Nanobody variants against a bacterial type-4 uracil-DNA glycosylase

The target is a bacterial type-4 uracil-DNA glycosylase: MPDTWESLRQECLQCRGCALAETRTNVVFGDGAMDAEILFVGEGPGQHEDEQGLPFVGRGGQLLDDMLEMIGLDRTKVYIANVVKCRPPQNRDPLNVEEDACIGFLRRQMALLQPKILVCLGRIAAKVIIKDDFKITKEHGQWFERDGVQMTAVYHPAALLRDPRKRPETFEDLKAIQAKVRELCAHTDI

The starting nanobody, numbered sequentially rather than by an antibody scheme, is: DVQLVESGGGLVQPGGSLRLSCAASGFGLSTYELSWFRQAPGKEREFIGAINWATGPIYYAVSEKGRFTISRDNSKNTLYLQMNSLRPEDTAVYYCAALKPGRLLHTAEDVVYWGQGTLVTVSS

Folding the sequences together gives this model.
């Protein structure tokens, strides 16, 4: 049976495919426009995301909303997801085995979404999606193409909260993303 | 080491079907995703789809539009690619490949082991 958004969501919400199922409160499947041409991907849920079952709803999520607004986007025009769908205990980084067990859901979301542009939010997402040795401080804002998808990475909003001096670099990255949206997207108005 | 041997390539008319096989063997096979790639003349090798050999989930390239189906026979350690509604642009060498799991989108650079390839020609 081919996936639908609803069938995939229901399977993901019931998943116990790794040990994170034992400690999560809610699965954080993802959220946004089901026809979005731009996909934002973070590493995994934090405390607020786990409590609400929605991606990027804490302080980092609020900054992400501001970043989207700067370039004429908002959550009605994009899709937001994470590499792992369940909160790691104490907000530790996901383990490789947890990423491997969970990546299938993101792959199936990609197949349903068919995005033109993928934006990695932070180092962990970029290492899973772009390359194992990705160096966020040197390679943020660089563009990669794979399977017809244009990919880039920016600093994670949490890193921008801790160090506002990274925000000018991130604004330049956002302007480049805006230019890519105008170049590649057919129905995303900005 | 993992060894991968493709078979089943050949000449087929447009609109036809063909099933490719990949016989897999070696230590640690269950730690890989087994996959199909193809390389058309003058093009880079492109990912078609894969299966997690240990757990069974199948996934396809974002660009795949449902003409190709991946399956396996665990009793024979064999991966299959069923290709339907073939077109001249499907002419390529088709490769079986072993990938480490966990990558969202694959390129040929992610491959650990390649098979030798089998030629598929779609022509009237």
């Amino acid at each position: 049976m081919p996936d639908t958004w609803e069938s995939l969501r229901q399977e993901c919400l019931q998943c116990r495919g790794c040990a994170l199922a034992e400690t999560r409160t809610n699965v954080v499947f993802g959220d946004g426009a089901m026809d979005a041409e731009i996909l934002f991907v973070g590493e995994g849920p934090g405390q607020h995301e786990d409590e609400q079952g929605l991606p990027f709803v804490g302080r980092g999520g609020q900054l992400l909303d501001d970043m989207l607004e700067m370039i004429g986007l908002d959550r009605t025009k994009v899709y937001i997801a994470n590499v792992v769908k369940c909160r790691p205990p104490q907000n530790r980084d996901p383990l490789n085995v947890e990423e491997d067990a969970c990546i299938g859901f993101l792959r199936r979301q990609m197949a349903l979404l068919q995005p033109k542009i993928l934006v990695c939010l932070g180092r962990i997402a970029a290492k899973v999606i772009i390359k194992d040795d990705f160096k966020i401080t040197k390679e943020h804002g660089q563009w990669f193409e794979r399977d017809g998808v244009q990919m880039t990475a920016v600093y994670h909003p949490a890193a921008l909260l801790r160090d506002p001096r990274k925000r000018p670099e991130t604004f330049e990255d956002l302007k480049a993303i805006q230019a890519k949206v105008r170049e590649l997207c057919a129905h995303t108005d900005i | 080491d993992v060894q991968l041997v493709e078979s089943g390539g050949g000449l087929v008319q447009p609109g036809g079907s063909l099933r490719l096989s990949c016989a897999a063997s070696g230590f640690g096979l269950s730690t890989y995703e087994l996959s199909w790639f193809r390389q058309a003349p003058g093009k880079e090798r492109e990912f078609i789809g894969a299966i997690n050999w240990a757990t069974g989930p199948i996934y396809y390239a974002v660009s795949e539009k449902g003409r190709f189906t991946i399956s396996r026979d665990n009793s024979k350690n064999t991966l299959y690619l069923q290709m339907n509604s073939l077109r001249p642009e499907d002419t390529a060498v088709y490769y079986c490949a072993a990938l480490k799991p966990g990558r969202l989108l694959h390129t040929a650079e992610d491959v650990v082991y390649w098979g030798q390839g089998t030629l598929v020609t779609v022509s009237s």

All structures and outcomes here are computed predictions, and none has been tested by experiment.

The first mutant is P57N, at a CDR2 proline that makes no lasting contact with the target. Our calculations indicate that P57N favors complex formation, and it becomes the reference, the design that new mutants are built on and compared with. Asn57 finds no consistent partner either, and the binder's Val62 loses contact with target Met110, so the contacts do not explain the gain.

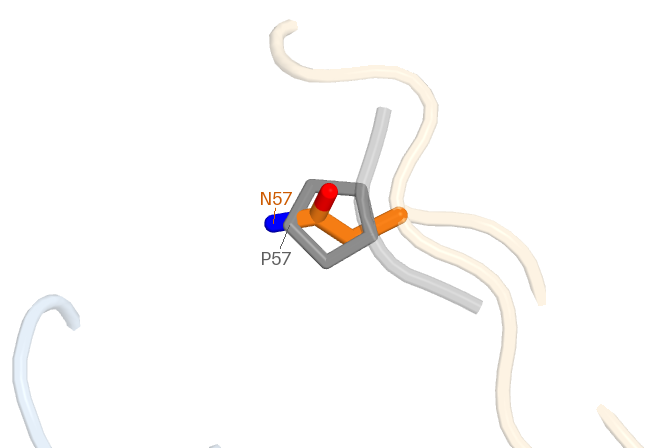
P57N, with the old side chain in gray and the new one in orange; target residues, blue in the close-ups, are too distant to be drawn here. Here and below, any dashes link polar atoms that lie close in one sampled model; the text counts only contacts that most of the models share.

R103Y replaces a CDR3 arginine that forms a salt bridge with target Asp132, hydrogen-bonds to the target backbone at Lys127 and Val128, and rests against Lys131, though near the like charge of Arg146. Here R103Y lowers predicted binding. Tyrosine keeps the main-chain hydrogen bond to target Arg107 and leans on Asp132, but the salt bridge and side-chain hydrogen bonds are gone, which probably accounts for the loss.

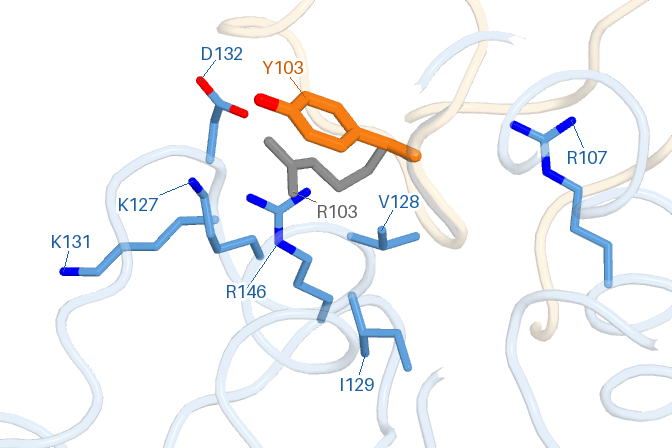
R103Y with target Arg107, Lys127, Val128, Lys131, Asp132 and Arg146.

Y59F removes the hydroxyl from a CDR2 tyrosine that lies against target Arg107 and hydrogen-bonds to it. With Y59F engineered in, the target is expected to find the binder an essentially unchanged partner, and the reference keeps its tyrosine. The ring still covers Arg107 without the hydrogen bond, suggesting that the hydroxyl adds little.

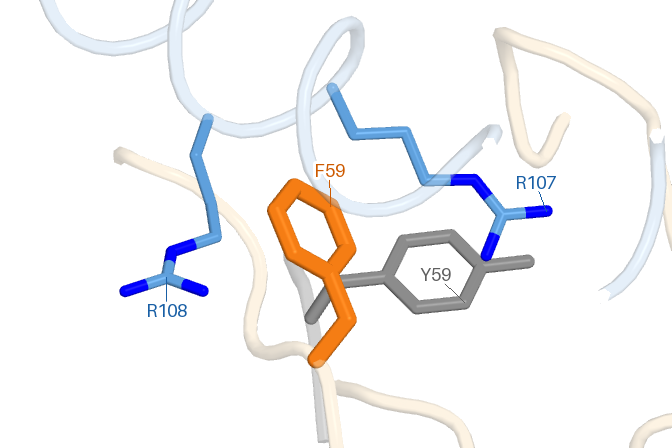
Y59F beside target Arg107 and Arg108.

G102L + R103Q alters CDR3 at Gly102, which only grazes target Asp100, Ile103, Arg107 and Val128, and at the arginine paired with target Asp132. Given this pair, modelled binding drops sharply. The nanobody can no longer be placed reliably, so there are no new contacts to read. Crowding at the former glycine and loss of the charge are both plausible causes.

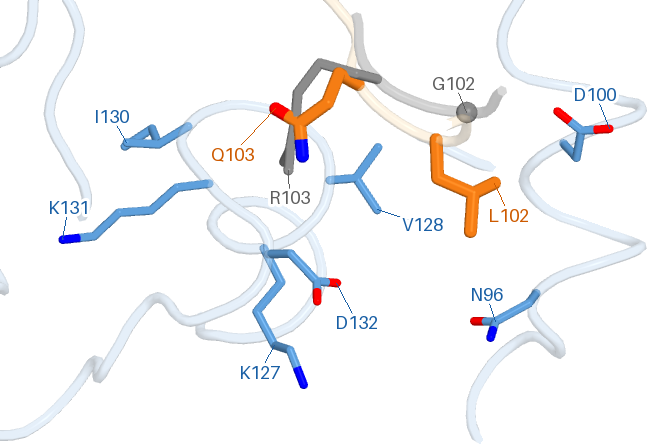
G102L + R103Q with target Asp100, Lys127, Val128, Lys131 and Asp132.

L104F enlarges a CDR3 leucine nestled among the target's helical residues Ile103, Leu106, Arg107, Met110 and Ile129. It seems from the prediction that this variant binds far less strongly than the reference. No dependable binding mode emerges, and I suspect that this largely hydrophobic pocket cannot accommodate a rigid aromatic ring.

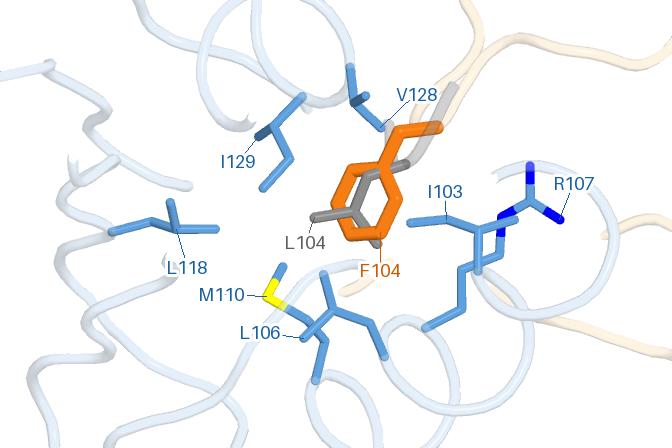
L104F among target Ile103, Leu106, Arg107, Met110 and Ile129.

R103L puts an aliphatic side chain in place of the arginine that reaches target Asp132 and the nearby backbone. Our calculations indicate that R103L disfavors complex formation. Leucine settles against target Val128 and Lys131, and the binder's Leu104 gains main-chain hydrogen bonds. As with tyrosine, packing apparently cannot make up for the arginine's polar contacts.

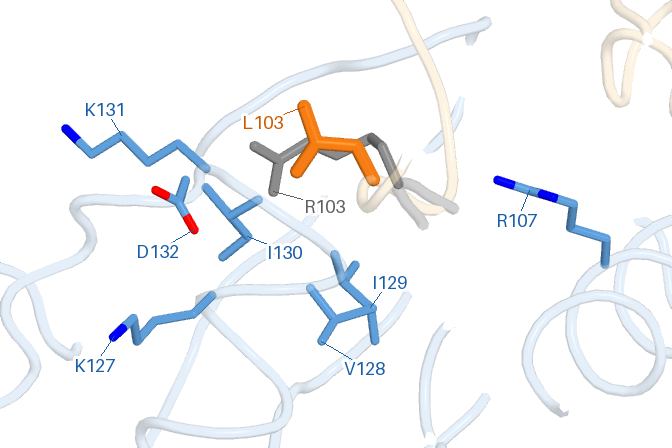
R103L with target Arg107, Val128, Lys131 and Asp132.

L105F changes a CDR3 leucine that touches target Met110, Arg146 and Val149 and hydrogen-bonds to Arg146 through its main chain. Here L105F raises predicted binding, and it joins P57N in the reference. The ring lies against target Met110 and Arg146 and reaches Met151 on a strand. Elsewhere, the binder's Leu104 gains a backbone hydrogen bond with target Val128, while the binder loses hydrogen bonds to Asp147 and the one from its Tyr59 to Arg107. A broad ring suits flexible methionines and the flat face of an arginine, which may outweigh those losses.

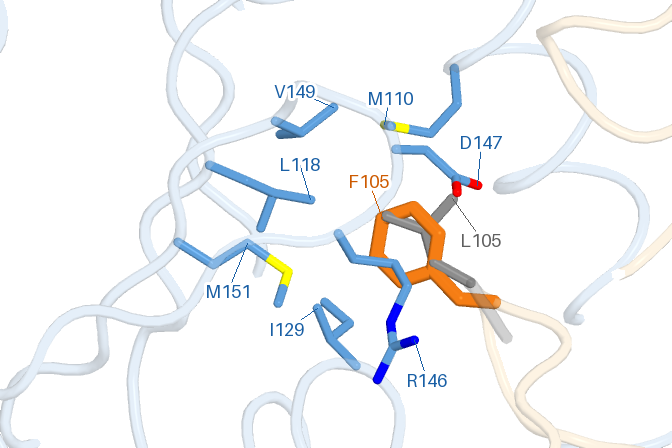
L105F with target Met110, Arg146, Asp147, Val149 and Met151.

Y59F + H106I changes CDR2 Tyr59, now lying against target Gly104 and Arg107, and CDR3 His106, which also touches Arg107. If both are engineered in, the target is predicted to find the binder a tighter partner, and this mutant becomes the reference. Phe59 contacts target Arg107 and Arg108, and Ile106 rests on Arg107. CDR2 also engages more widely, with Asn52 bonding to the backbone of target Asp100 and Thr55 meeting Gly17 and Ala101. The earlier neutrality of Y59F points toward H106I, but that comparison lacks L105F, so the credit stays with the pair.

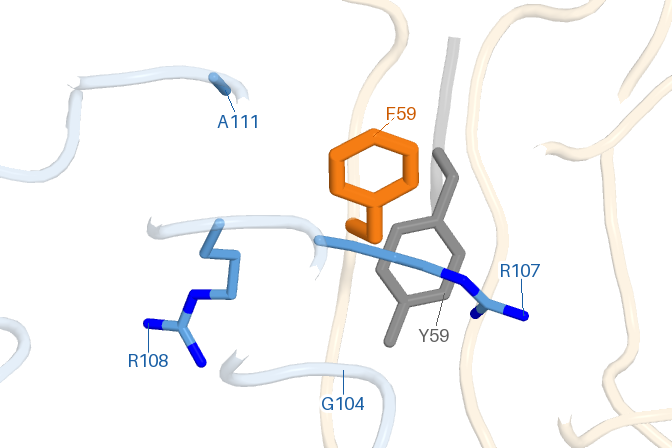
The Y59F substitution with target Gly104, Arg107, Arg108 and Ala111.

I106T puts a smaller, polar residue where isoleucine rests on target Arg107. Given I106T, computed binding drops steeply. Threonine hardly reaches the arginine, the binder's Leu104 loses a main-chain hydrogen bond to it, and Asn57 loses a contact it has by now made with target Gly104. Position 106 probably needs enough bulk to brace Arg107.

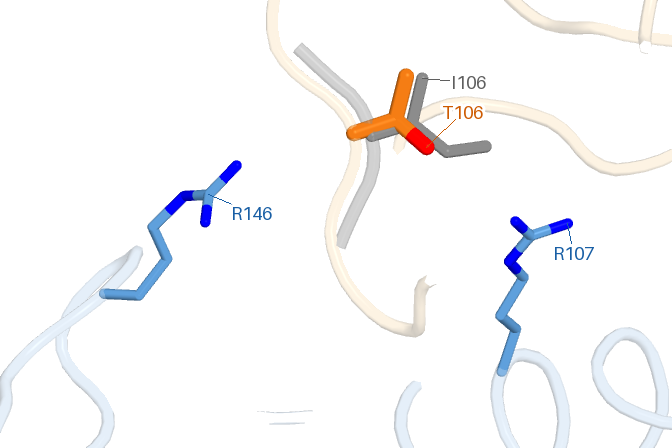
I106T with target Arg107 and Arg146.

N52Y + I58D changes two CDR2 residues: Asn52, hydrogen-bonded to the backbone of target Asp100, and Ile58, which just brushes Arg108. In the prediction, this variant seems to bind much less strongly than the reference. Tyr52 lies over target Asp100 and Ala101 without the hydrogen bond, and Asp58 forms no salt bridge with Arg108. The binder's Asn57 also loses its hold on target Gly104 and Arg108. The loop is probably unseated, though either substitution could be responsible.

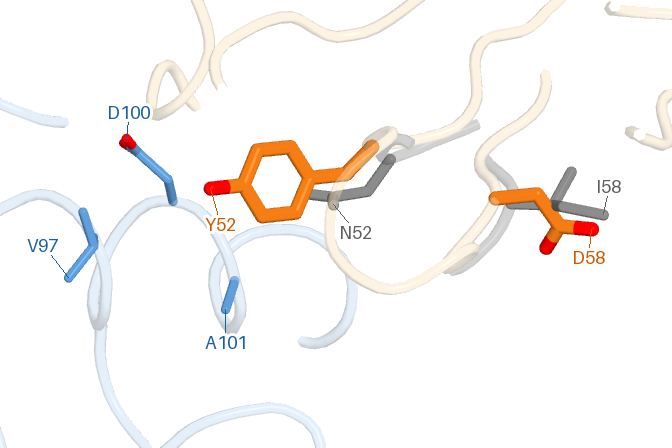
N52Y + I58D with target Val97, Asp100 and Ala101.

T55H replaces the small CDR2 threonine that touches both Gly17 in a target loop and Ala101 in a target helix. Here T55H greatly lowers modelled binding. Histidine keeps only the Ala101 contact, and the binder's Asn52 and Asn57 both lose their hydrogen bonds to the target. The larger ring likely pushes CDR2 out of position.

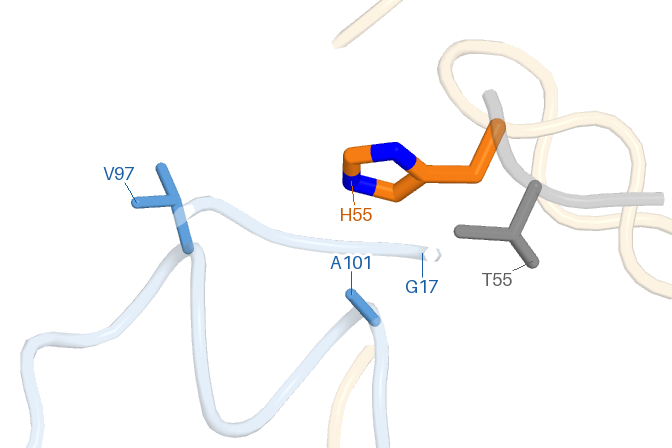
T55H with target Gly17, Val97 and Ala101.

E33R reverses the charge of the CDR1 glutamate that forms a salt bridge with target Arg107. With E33R engineered in, the target is expected to find the binder a far looser partner. Arg33 does pair with target Asp100, but it sits near the positive Arg107, and the binder's Asn52 and Thr55 lose their contacts. The new salt bridge apparently cannot offset the lost one, the repulsion and the disturbance of CDR2.

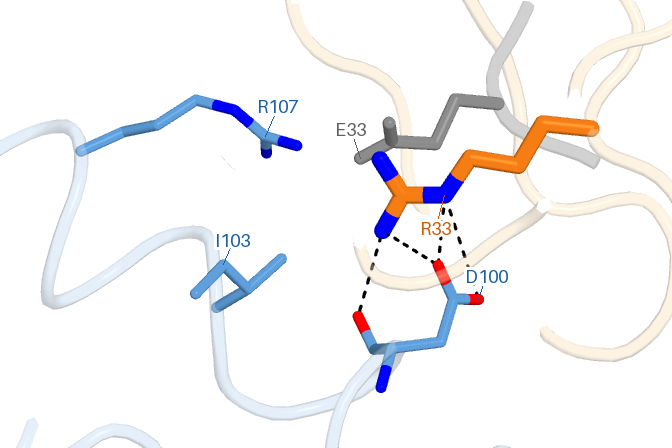
E33R with target Asp100, Ile103 and Arg107.

N57R + F59D puts charges into CDR2, where Asn57 touches target Gly104 and hydrogen-bonds to Arg108, and Phe59 covers Arg107 and Arg108. Given these substitutions, predicted binding drops a long way. Arg57 bonds to the target backbone at Asp100 and Ala101 but comes near the like charge of Arg107, while Asp59 forms a salt bridge with that arginine. Again the binder's Asn52 and Thr55 let go. The fit of the whole loop may matter more than an added ion pair, though the two effects cannot be separated.

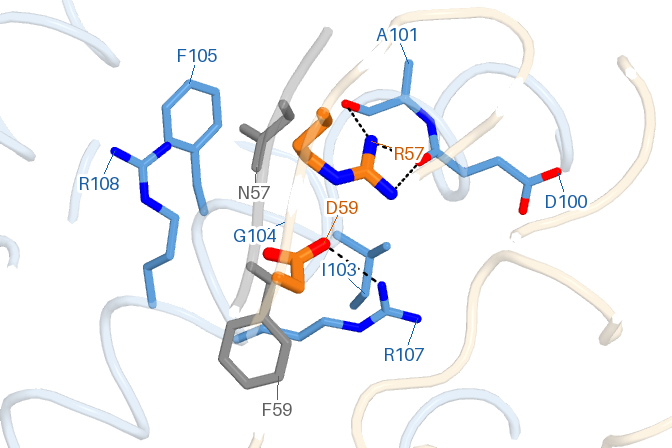
N57R + F59D with target Asp100, Ala101, Gly104, Arg107 and Arg108.

R103N + L104W shortens the CDR3 residue paired with target Asp132 and enlarges the one seated among target Leu106, Arg107, Met110 and Ile129. It seems from the calculations that this variant binds far less strongly than the reference. Its position on the target is too uncertain to interpret. Both substitutions are suspect, since losing the arginine and enlarging the leucine are each unfavorable in single mutants.

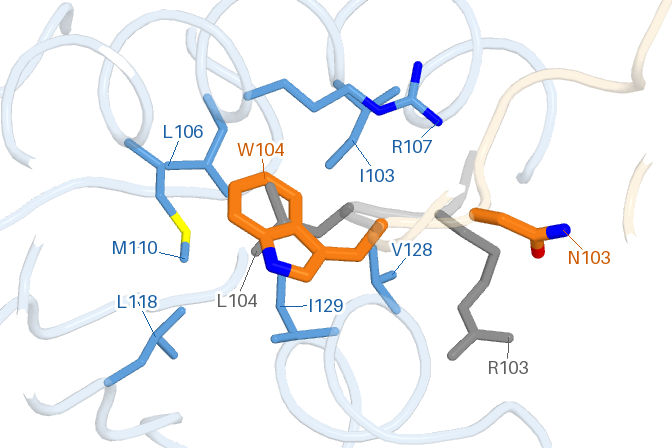
R103N + L104W with target Leu106, Arg107, Met110, Val128 and Ile129.

L104I + F105D changes the branching of that same leucine and puts an acid in place of the ring that now touches target Met110, Arg146, Asp147 and Met151. Our calculations indicate that the pair strongly disfavors complex formation. No trustworthy complex results. A carboxylate would plausibly sit poorly among methionines and beside Asp147, even with Arg146 nearby, but isoleucine may also misfit its pocket.

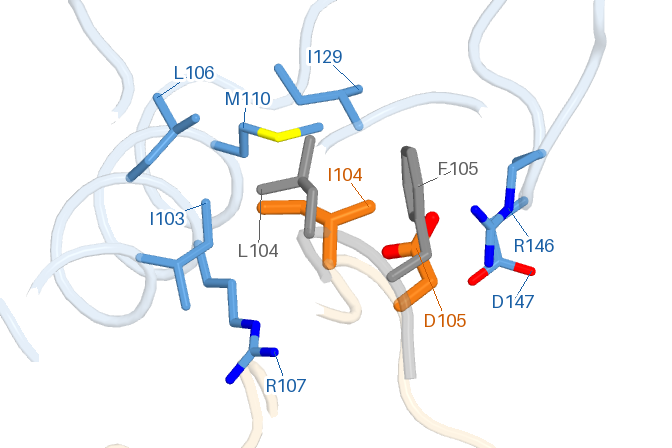
L104I + F105D with target Leu106, Met110, Ile129, Arg146 and Asp147.

The best design of the series is P57N + Y59F + L105F + H106I. It is predicted to bind far better than the starting nanobody, with a confidently modelled interface.

Its sequence is: DVQLVESGGGLVQPGGSLRLSCAASGFGLSTYELSWFRQAPGKEREFIGAINWATGNIFYAVSEKGRFTISRDNSKNTLYLQMNSLRPEDTAVYYCAALKPGRLFITAEDVVYWGQGTLVTVSS

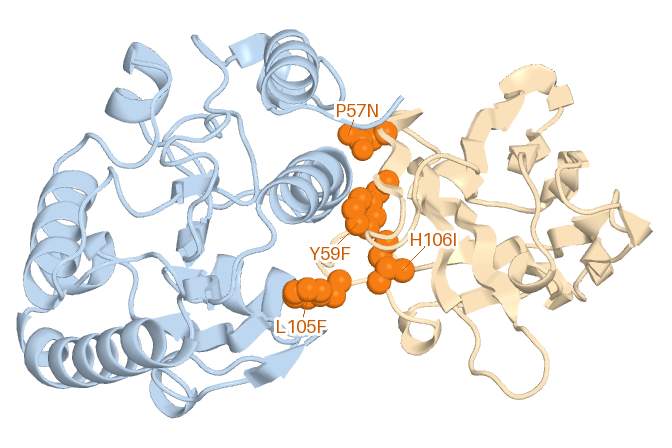
The whole final complex, with the target in pale blue, the binder in pale orange and the side chains that differ from the start as orange spheres.

The predictions favor a binder that surrounds target Arg107, offering it a salt bridge from Glu33, an aromatic ring at 59, a bulky nonpolar side chain such as isoleucine at 106, and main-chain hydrogen bonds from 103 and 104. In CDR3 they favor arginine at 103 for target Asp132 and the adjacent backbone, leucine at 104 for the pocket lined by target Leu106, Met110 and Ile129, and phenylalanine at 105 for the surface formed by target Met110, Arg146 and Met151. In CDR2 they favor compact polar residues, Asn52, Thr55 and Asn57, along the target helix from Asp100 to Arg108.

They disfavor an aromatic residue at binder position 104, loss of the arginine at 103, a small polar residue at 106, a bulky ring at 55 and a positive charge at 33. On the weaker evidence of double mutants, they also argue against added bulk at 52 or 102 and new charges at 57, 58, 59 or 105. In these models, a new salt bridge does not pay when the neighboring contacts are lost with it.